# A minibinder against a DUF523 domain-containing protein

The surface this binder covers is made mostly of loops, rich in lysine and arginine, with an aromatic and an aliphatic side chain offered by neighbouring strands. It belongs to a DUF523 domain-containing protein from Frisingicoccus sp., and the binder is a 78-residue miniprotein. All structures and binding effects described here are computed, and however plausible, none has been measured.

Target sequence: MKVLVSACLMGRNCKYNGGNNRNAAVLDFVKDKDVVEICPEMLSGLGAPRKSVELVQGCVRSRDGADFTREFQEGVRRAMERIRGEKIDLAVLQSRSPSCGVRQIYDGTFGKRLIDGQGLFARALSEAGIPLMDAAEVPCAGEENPL

Starting binder: QYQAEKEYMEKRYGEVDAMDLDGFTFYAAEYWDKETGQNKVAFYDFDSGKFYQILAEEDNPVAEELLALFKLAKLLNQ

Folding the sequences together gives this model.
């Protein structure tokens, strides 16, 4: 089984603030699987740390109104190119992310409010027919896998 | 109001959110603590004039999570 994982969940320091989102449940879930780690935001050329962004009416904007749509779209394109020809059985993606959010994303007001929606990378993976899992859906040790 | 405290937090922690939740007013800033390798939230409480820090349990905490962390940080620092 080949699983694509948001790189920050594996402990890579690619989060916008220069940190990571190391997730013990995700690490345990994929320990016996073939893993492809991807951070589409690192592939944008913006690096880490970088400005935090939200999706605002289909655009990628920072709090101060700067537009990063082109950079984020290029990051997604590069991510999809890296997995071209690979049979990805499942993608486990970082929650709430403007790139990786599966169930929910921020509403674009920078007010810490969620709406139902998907990030740019999650949408691209879904359109490619790859099943998605939000990192928050990964069962803790000893729980049954709901998928 | 409280601009000096906001600027202090911006220099030290990065982006600062102004929160007005259920009668609590505070600044919040999620940051990576390089010394401990942990994600944290720093707070400034408008009512007490005190600064707090606490480990962030969730990435990009939402308003309800920030309020819960704020209340906990105040409790632990009494």
């Amino acid at each position: 089984m080949k699983v694509l994982v948001s790189a920050c969940l594996m402990g890579r320091n690619c989060k916008y603030n220069g940190g990571n989102n190391r997730n013990a449940a995700v690490l345990d879930f994929v320990k016996d699987k073939d893993v492809v780690e991807i951070c589409p935001e690192m592939l944008s050329g913006l690096g880490a740390p970088r400005k935090s962004v939200e999706l605002v009416q289909g655009c990628v904007r920072s709090r101060d109104g700067a537009d990063f749509t082109r950079e984020f779209q290029e990051g997604v394109r590069r991510a999809m190119e890296r997995i071209r020809g690979e049979k990805i059985d499942l993608a486990v993606l970082q929650s709430r992310s403007p790139s990786c959010g599966v169930r929910q994303i921020y509403d674009g007001t920078f007010g810490k409010r969620l709406i139902d929606g998907q990030g740019l990378f999650a949408r691209a993976l879904s359109e490619a027919g790859i099943p998605l899992m939000d990192a928050a859906e990964v069962p803790c040790a000893g729980e049954e896998n709901p998928l | 109001q409280y601009q000096a405290e906001k600027e202090y937090m911006e220099k030290r922690y990065g982006e600062v959110d102004a929160m007005d939740l259920d009668g609590f007013t505070f600044y919040a800033a999620e940051y990576w603590d390089k010394e401990t390798g942990q994600n944290k939230v720093a707070f400034y409480d408008f009512d007490s004039g005190k600064f707090y820090q606490i480990l962030a349990e969730e990435d990009n905490p939402v308003a309800e999570e920030l309020l819960a962390l704020f209340k906990l940080a105040k409790l632990l620092n009494q």

On the target, one loop carries Lys15, Tyr16, Asn17 and the stretch from Gly18 to Asn21. Other loops supply Ser52, Arg63, Gln94, Arg96, Lys112 and Arg113, while Tyr106 and Leu114 lie on strands. Each mutant is made from the incumbent, the best design so far, and compared with it. Swaps are always in the binder.

## 1. Glu15 to Tyr, Tyr31 to Lys

This pair of swaps is predicted to be very harmful. In the starting design, the binder's loop residue Glu15 hydrogen-bonds to target Ser52, while Tyr31, on strand 2, only grazes target Asn17. The mutant has no reliable placement on the target. Removing an acid and adding a base may both suit this positive surface poorly, but their effects cannot be separated.

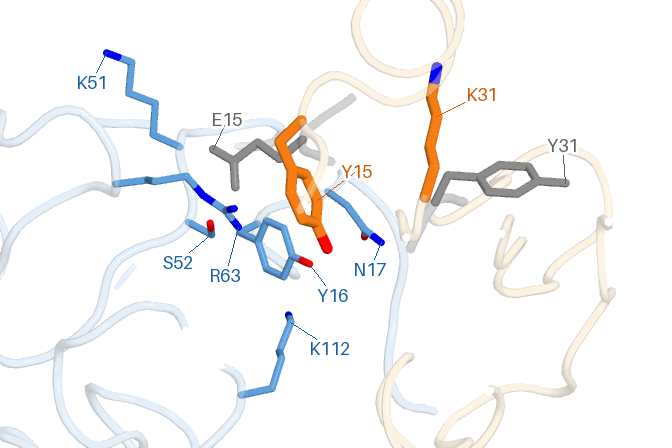
Glu15 to Tyr and Tyr31 to Lys are overlaid on the earlier pose near target Asn17, Ser52 and Arg63, with old side chains gray, new ones orange and target residues blue. Each close-up shows one of several predicted models, with close polar atoms joined by dashes; the text counts only contacts that most of the models share.

## 2. Glu15 to Ser, Val16 to Thr, Glu65 to Gln

Together these swaps are expected to reduce affinity sharply. The binder gives up the acid that meets target Ser52 and another, on helix 2, that forms a salt bridge with target Arg96. Its loop residue Val16 has only a marginal contact with target Arg63. No convincing complex emerges, and the lost charges are plausible causes.

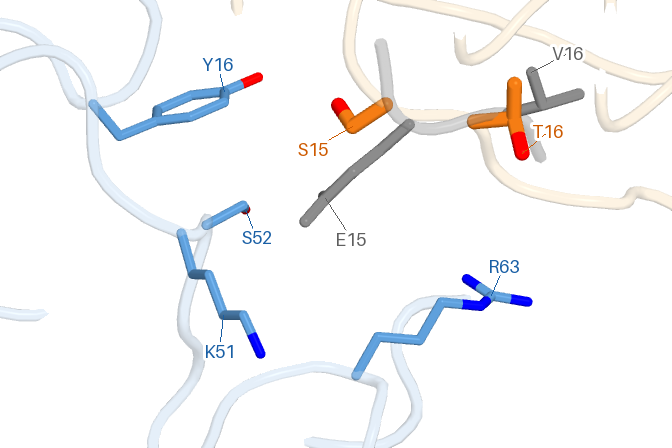
Glu15 to Ser and Val16 to Thr are shown with target Tyr16, Lys51, Ser52 and Arg63.

## 3. Glu65 to Thr

Even alone, this swap is predicted to be very harmful, leaving the binder without a dependable pose. Threonine is short and neutral, so it cannot reproduce the salt bridge from binder Glu65 to target Arg96. It also favors helices less than glutamate does. With nothing else changed, this is direct evidence that position 65 matters.

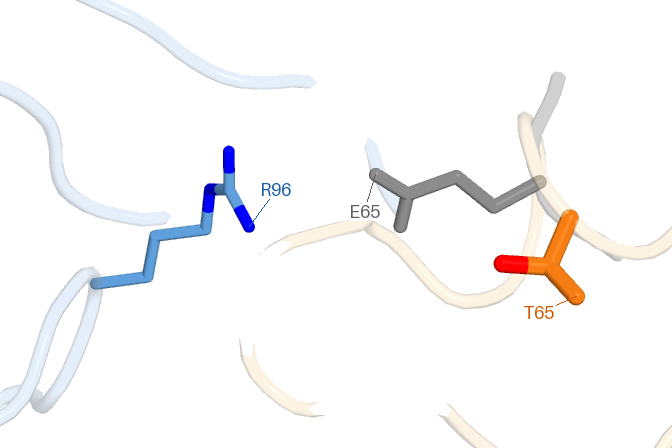
Glu65 to Thr is shown beside target Arg96.

## 4. Glu15 to Tyr, Trp32 to Thr, Asn39 to Ser

A large loss of affinity is expected from this combination. In the incumbent, Glu15 bonds to target Ser52, Trp32 on strand 2 rests against target Gly19 and Asn20, and Asn39 on strand 3 hydrogen-bonds to target Lys15 and Asn17. Glycine leaves backbone exposed, which a flat ring can cover far better than threonine. The mutant's placement is uncertain, and no single swap can be blamed.

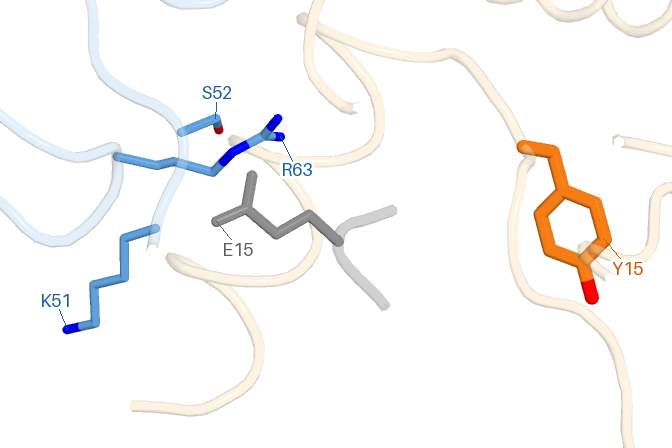
Glu15 to Tyr is overlaid on the earlier pose near target Lys51, Ser52 and Arg63.

## 5. Glu30 to Ser, Ala63 to Leu

The two swaps are predicted to be strongly harmful. Binder Glu30, on strand 2, pairs with target Lys15 and hydrogen-bonds to target Tyr16. Binder Ala63, on helix 2, makes a backbone-to-backbone hydrogen bond with target Lys112. Serine removes the charge, and leucine may crowd a close approach. Either could explain why no credible pose is found.

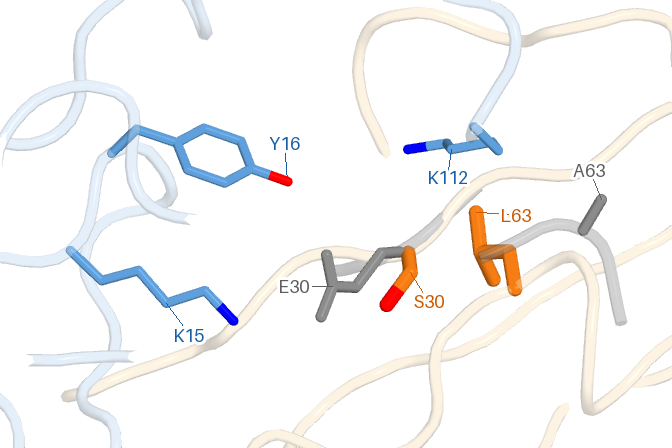
Glu30 to Ser and Ala63 to Leu are overlaid on the earlier pose near target Lys15, Tyr16 and Lys112.

## 6. Trp32 to Leu, Pro61 to Leu, Val62 to Phe

Affinity is expected to be much reduced in this mutant, which has no settled binding mode. It loses the ring lying over target Gly19 and Asn20. In the binder loop before helix 2, Pro61 only skims the target, but Val62 fits against target Tyr106 and Leu114. Replacing proline may loosen that loop, and phenylalanine may be too bulky for the space.

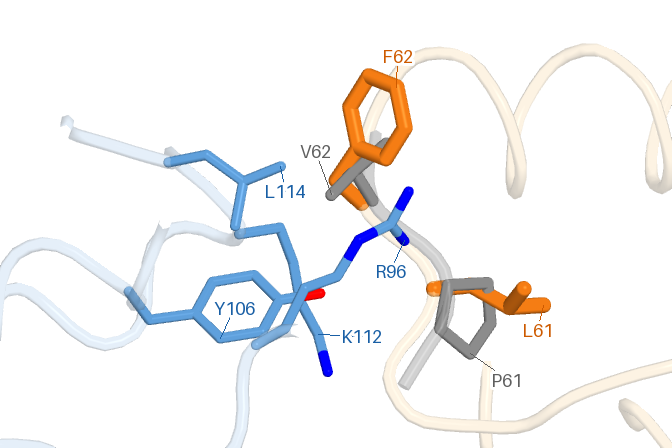
Val62 to Phe and Pro61 to Leu are shown with target Arg96, Tyr106, Lys112 and Leu114.

## 7. Glu15 to Tyr, Asp59 to Leu

These swaps are predicted to be very harmful. Besides the bond from binder Glu15 to target Ser52, they remove a polar hub: the loop residue Asp59 forms a salt bridge with target Lys15 and hydrogen-bonds to target Asn21 and Gln94. A leucine side chain can do neither. The mutant cannot be placed with confidence, though tyrosine at 15 may account for that on its own.

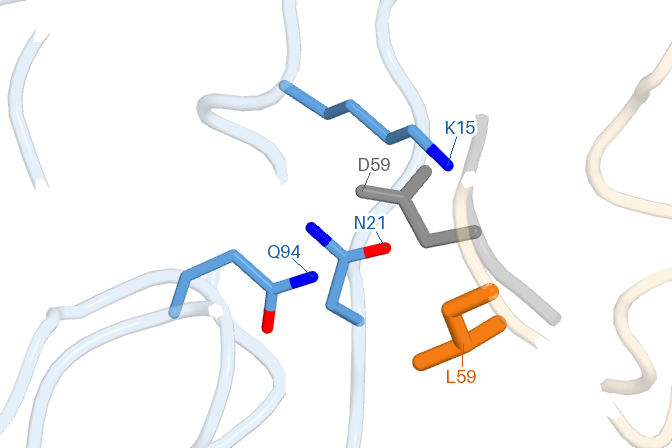
Asp59 to Leu is shown with target Lys15, Asn21 and Gln94.

## 8. Glu65 to Gln, Leu66 to Phe

Changing these helix 2 neighbours is expected to reduce affinity greatly. Glutamine keeps the length of binder Glu65 but lacks the charge that pairs with target Arg96. Phenylalanine enlarges a side chain that leans on target Lys112. No trustworthy pose results, in line with mutant 3, although the ring could contribute.

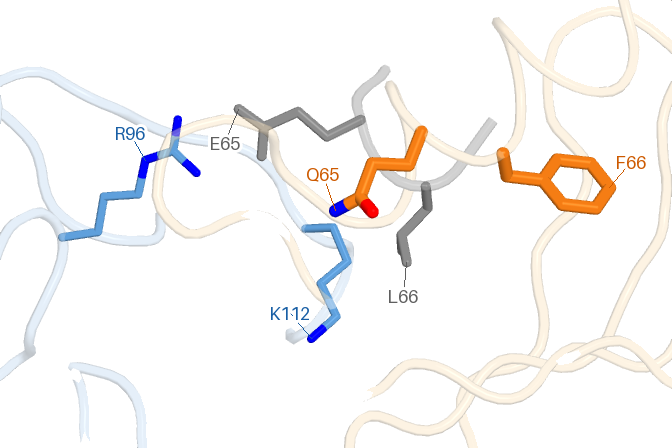
Glu65 to Gln and Leu66 to Phe are overlaid on the earlier pose near target Arg96 and Lys112.

## 9. Val62 to Thr

This swap is predicted to be helpful. Valine in this binder loop packs against target Tyr106 and Leu114. Threonine, nearly the same shape, keeps the Leu114 contact and makes a hydrogen bond involving backbone with Tyr106. A small, partly polar residue therefore seems to suit the spot.

Contacts shift elsewhere too. Binder Glu15 gains a bond to the backbone of target Ser52, and binder Asp17 settles against target Lys112. Binder Asn39 trades target Lys15 and Asn17 for the backbone of Asn20, and binder Glu30 lets go of target Tyr16. The mutant becomes the incumbent.

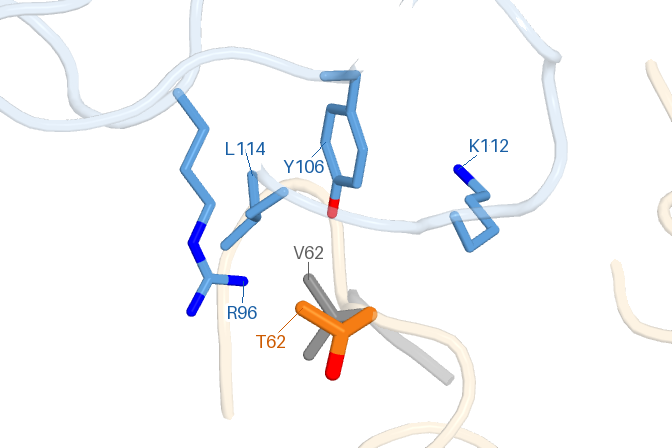
Val62 to Thr is shown with target Arg96, Tyr106, Lys112 and Leu114.

## 10. Gln3 to Glu, Leu21 to Glu, Asn60 to Asp

The three swaps together are expected to enhance affinity. On strand 1, Leu21 has no lasting target contact, whereas glutamate there forms a salt bridge with target Arg113. At loop position 60, aspartate keeps the backbone hydrogen bonds to target Arg96 and Tyr106 and pairs with target Lys15, giving up asparagine's packing on Tyr106 and bond to Lys112. Position 3, on helix 1, stays clear of the target.

Binder Met19 also comes to rest on target Lys112. Better charge matching is a reasonable explanation, though no swap is isolated. All three carry forward in the new incumbent.

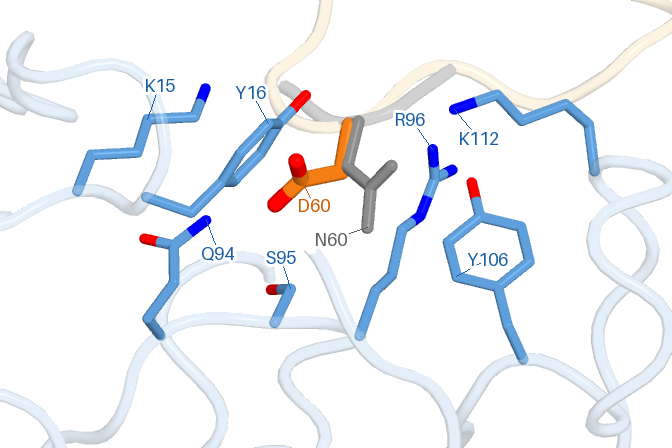
Asn60 to Asp is shown with target residues including Lys15, Arg96, Tyr106 and Lys112.

## 11. Phe24 to Tyr

The swap is predicted to be harmless, with no real gain. Neither ring at this position on binder strand 2 makes steady contact with the target, so the added hydroxyl has no partner there. The incumbent keeps Phe24.

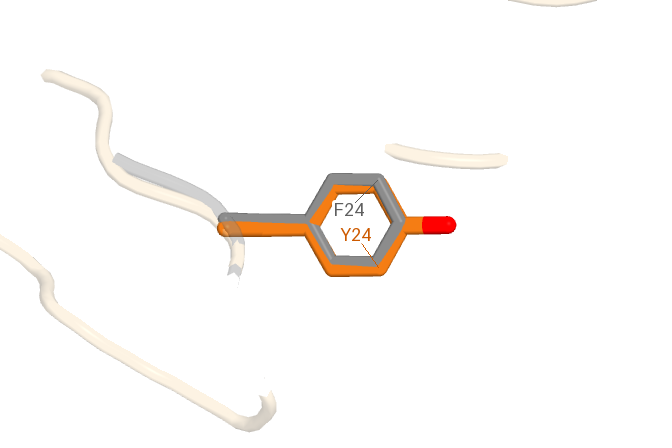
Phe24 to Tyr is shown, with no target residue near enough to draw.

## 12. Glu15 to Lys

Reversing this charge is expected to reduce affinity severely. The incumbent's Glu15 hydrogen-bonds to the side chain and backbone of target Ser52 and forms a salt bridge with target Arg63. Lysine still lies against Arg63, but puts positive charge close to both it and target Lys112. Binder Met19 and Asp60 also lose their contacts with target Lys112 and Lys15, respectively. Attraction turned to repulsion probably explains much of the loss.

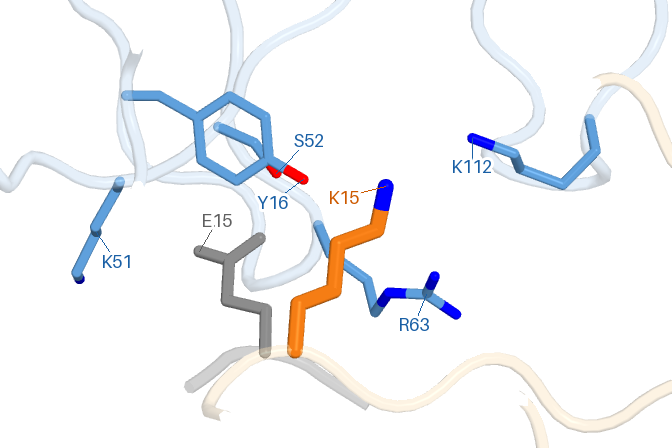
Glu15 to Lys is shown with target Tyr16, Lys51, Ser52, Arg63 and Lys112.

## 13. Asp59 to Phe, Glu65 to Asp

This pair is predicted to be harmful, though less so than the previous swap. Binder Asp59 now only packs against target Asn21, as does phenylalanine, and aspartate at 65 retains the salt bridge to target Arg96. The losses lie elsewhere: binder Asn39 leaves target Asn20, and binder Leu66 leaves target Lys112. The shorter acid or the larger ring may shift the binder, but the contacts do not say which.

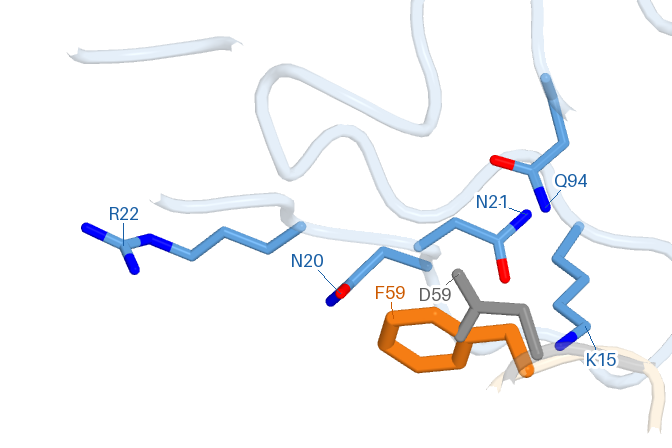
Asp59 to Phe is shown with target Lys15, Asn20, Asn21, Arg22 and Gln94.

## 14. Glu15 to Met, Tyr31 to Val, Glu65 to Gln

A steep fall in affinity is expected here, and the mutant has no well-defined pose. Methionine and glutamine roughly match glutamate in length, but cannot form its salt bridges to target Arg63 and Arg96. Binder Tyr31 merely brushes target Asn17, so the missing acids are the likelier cause.

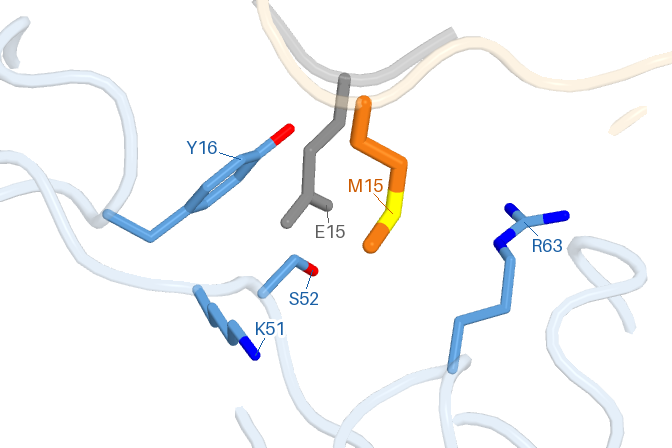
Glu15 to Met is shown with target Tyr16, Lys51, Ser52 and Arg63.

## 15. Glu15 to Arg, Glu30 to Arg

The double swap is predicted to be very harmful. In the incumbent, Glu15 pairs with target Arg63, while Glu30 pairs with target Lys15 and makes a backbone hydrogen bond with target Asn17. Arginines would face like charges at both sites, which probably explains the lack of a reliable complex.

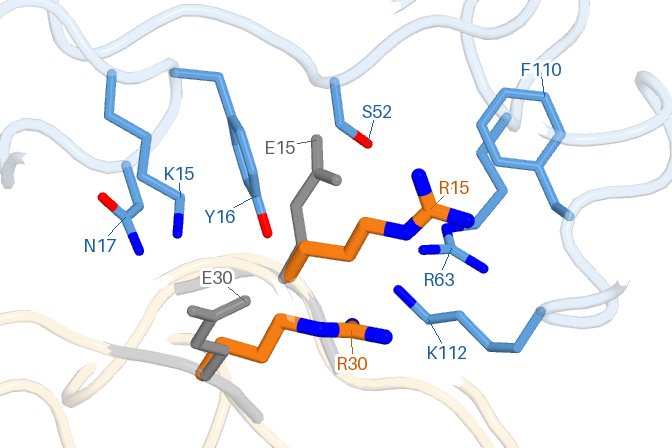
Glu15 to Arg and Glu30 to Arg are overlaid on the earlier pose near target Lys15, Asn17, Ser52 and Arg63.

## 16. Asp60 to Met

This swap is predicted to be harmless, leaving affinity about the same. Methionine loses the salt bridge to target Lys15, but keeps the backbone hydrogen bonds to target Arg96 and Tyr106 and packs against Tyr106. Binder Glu30 also releases target Lys15, while binder Asp59 and Asn39 take it up. That apparent compensation suggests the charge at 60 is dispensable. The incumbent keeps Asp60.

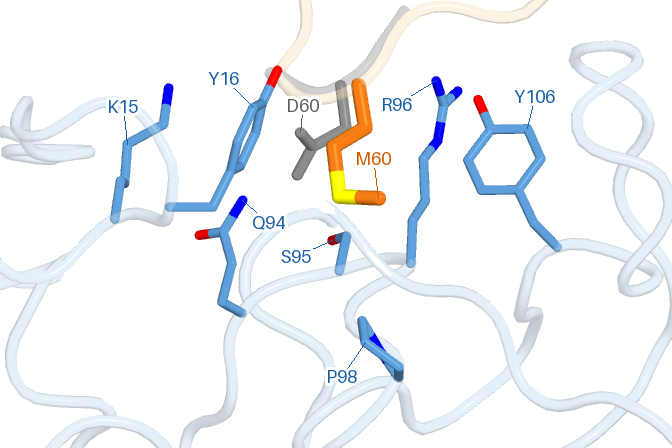
Asp60 to Met is shown with target residues including Lys15, Gln94, Arg96 and Tyr106.

## 17. Glu3 to Gln, Arg12 to Glu, Asp47 to Glu

No appreciable change in affinity is expected. Binder positions 3 and 12, on helix 1, and 47, in a loop, have no steady target contact before or after. Read alongside mutant 16, this hints that Glu21 drove the gain in mutant 10, although it is never tested alone. The incumbent is unchanged.

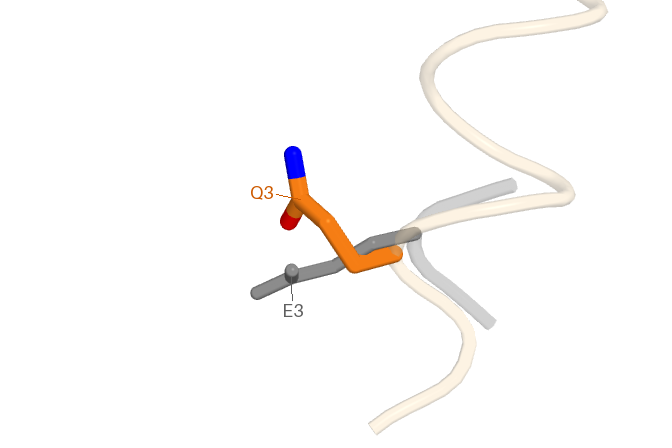
Glu3 to Gln is shown, with no target residue within drawing range.

## 18. Asp17 to Asn, Glu65 to Val

These swaps are predicted to be strongly harmful. Binder Asp17, on strand 1, forms salt bridges with target Arg63 and Lys112, whereas asparagine keeps only a hydrogen bond to Arg63. Valine at 65 loses touch with the target. Binder Glu58 pairs with target Arg96 instead, apparently without making up the loss, and binder Thr62 loses its bond to target Tyr106. Position 65 alone could explain the result, so the cost at 17 is uncertain.

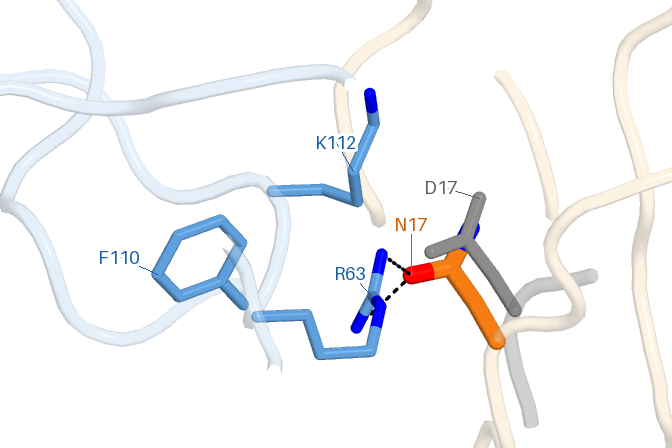
Asp17 to Asn is shown with target Arg63, Phe110 and Lys112.

## 19. Asn39 to Ser, Glu58 to Thr

The pair is expected to enhance affinity. Binder Asn39 hydrogen-bonds to the backbone of target Asn20, which serine scarcely reaches. At binder loop position 58, glutamate and threonine alike only skim target Arg96. The contacts do not explain the gain, and neither swap can take the credit alone. Both are kept in the new incumbent.

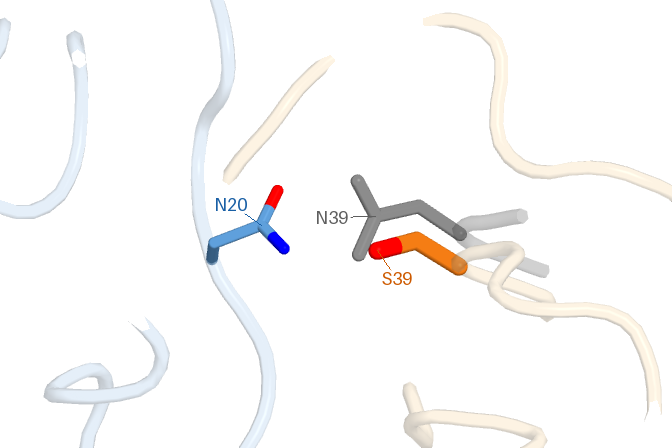
Asn39 to Ser is shown beside target Asn20.

## The best design and what the target wants

Mutant 19 is the best design overall, predicted to bind far better than the start and with a confidently modelled interface. It carries Gln3 to Glu, Leu21 to Glu, Asn39 to Ser, Glu58 to Thr, Asn60 to Asp and Val62 to Thr.

Final binder: QYEAEKEYMEKRYGEVDAMDEDGFTFYAAEYWDKETGQSKVAFYDFDSGKFYQILAETDDPTAEELLALFKLAKLLNQ

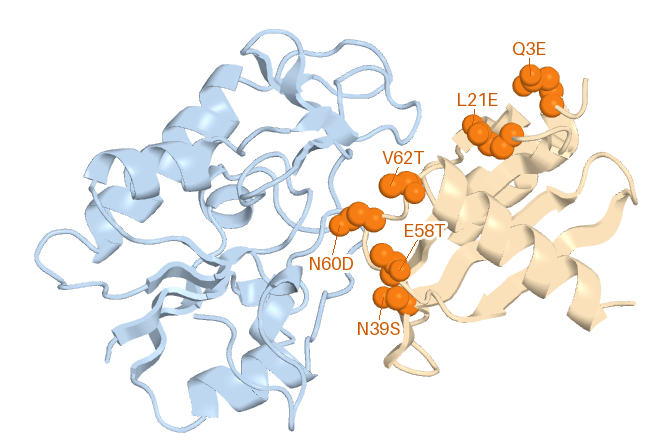
The final complex is shown with the target pale blue, the binder pale orange and side chains that differ from the start as orange spheres.

The predictions favor acids placed directly opposite the target's basic residues. The strongest cases, each backed by a single swap, are binder Glu15 against target Ser52 and Arg63, and binder Glu65 against target Arg96. With less direct evidence, they favor binder Asp17 between target Arg63 and Lys112, Glu30 opposite target Lys15, and Glu21 opposite target Arg113.

Among uncharged contacts, the clearest preference is for threonine over valine at binder position 62, beside target Tyr106 and Leu114. The best design also keeps Trp32 over target Gly18 to Asn20, and Met19, Ala63 and Leu66 at target Lys112, though none is tested alone. Position 60 bonds through backbone and accepts either aspartate or methionine, while the swaps tried at 3, 12, 24 and 47 alone or together make little difference.

The predictions argue against neutralizing or reversing the acids at 15 and 65. More tentatively, they disfavor shrinking Trp32 or putting bulky hydrophobic side chains at binder positions 59, 62, 63 and 66.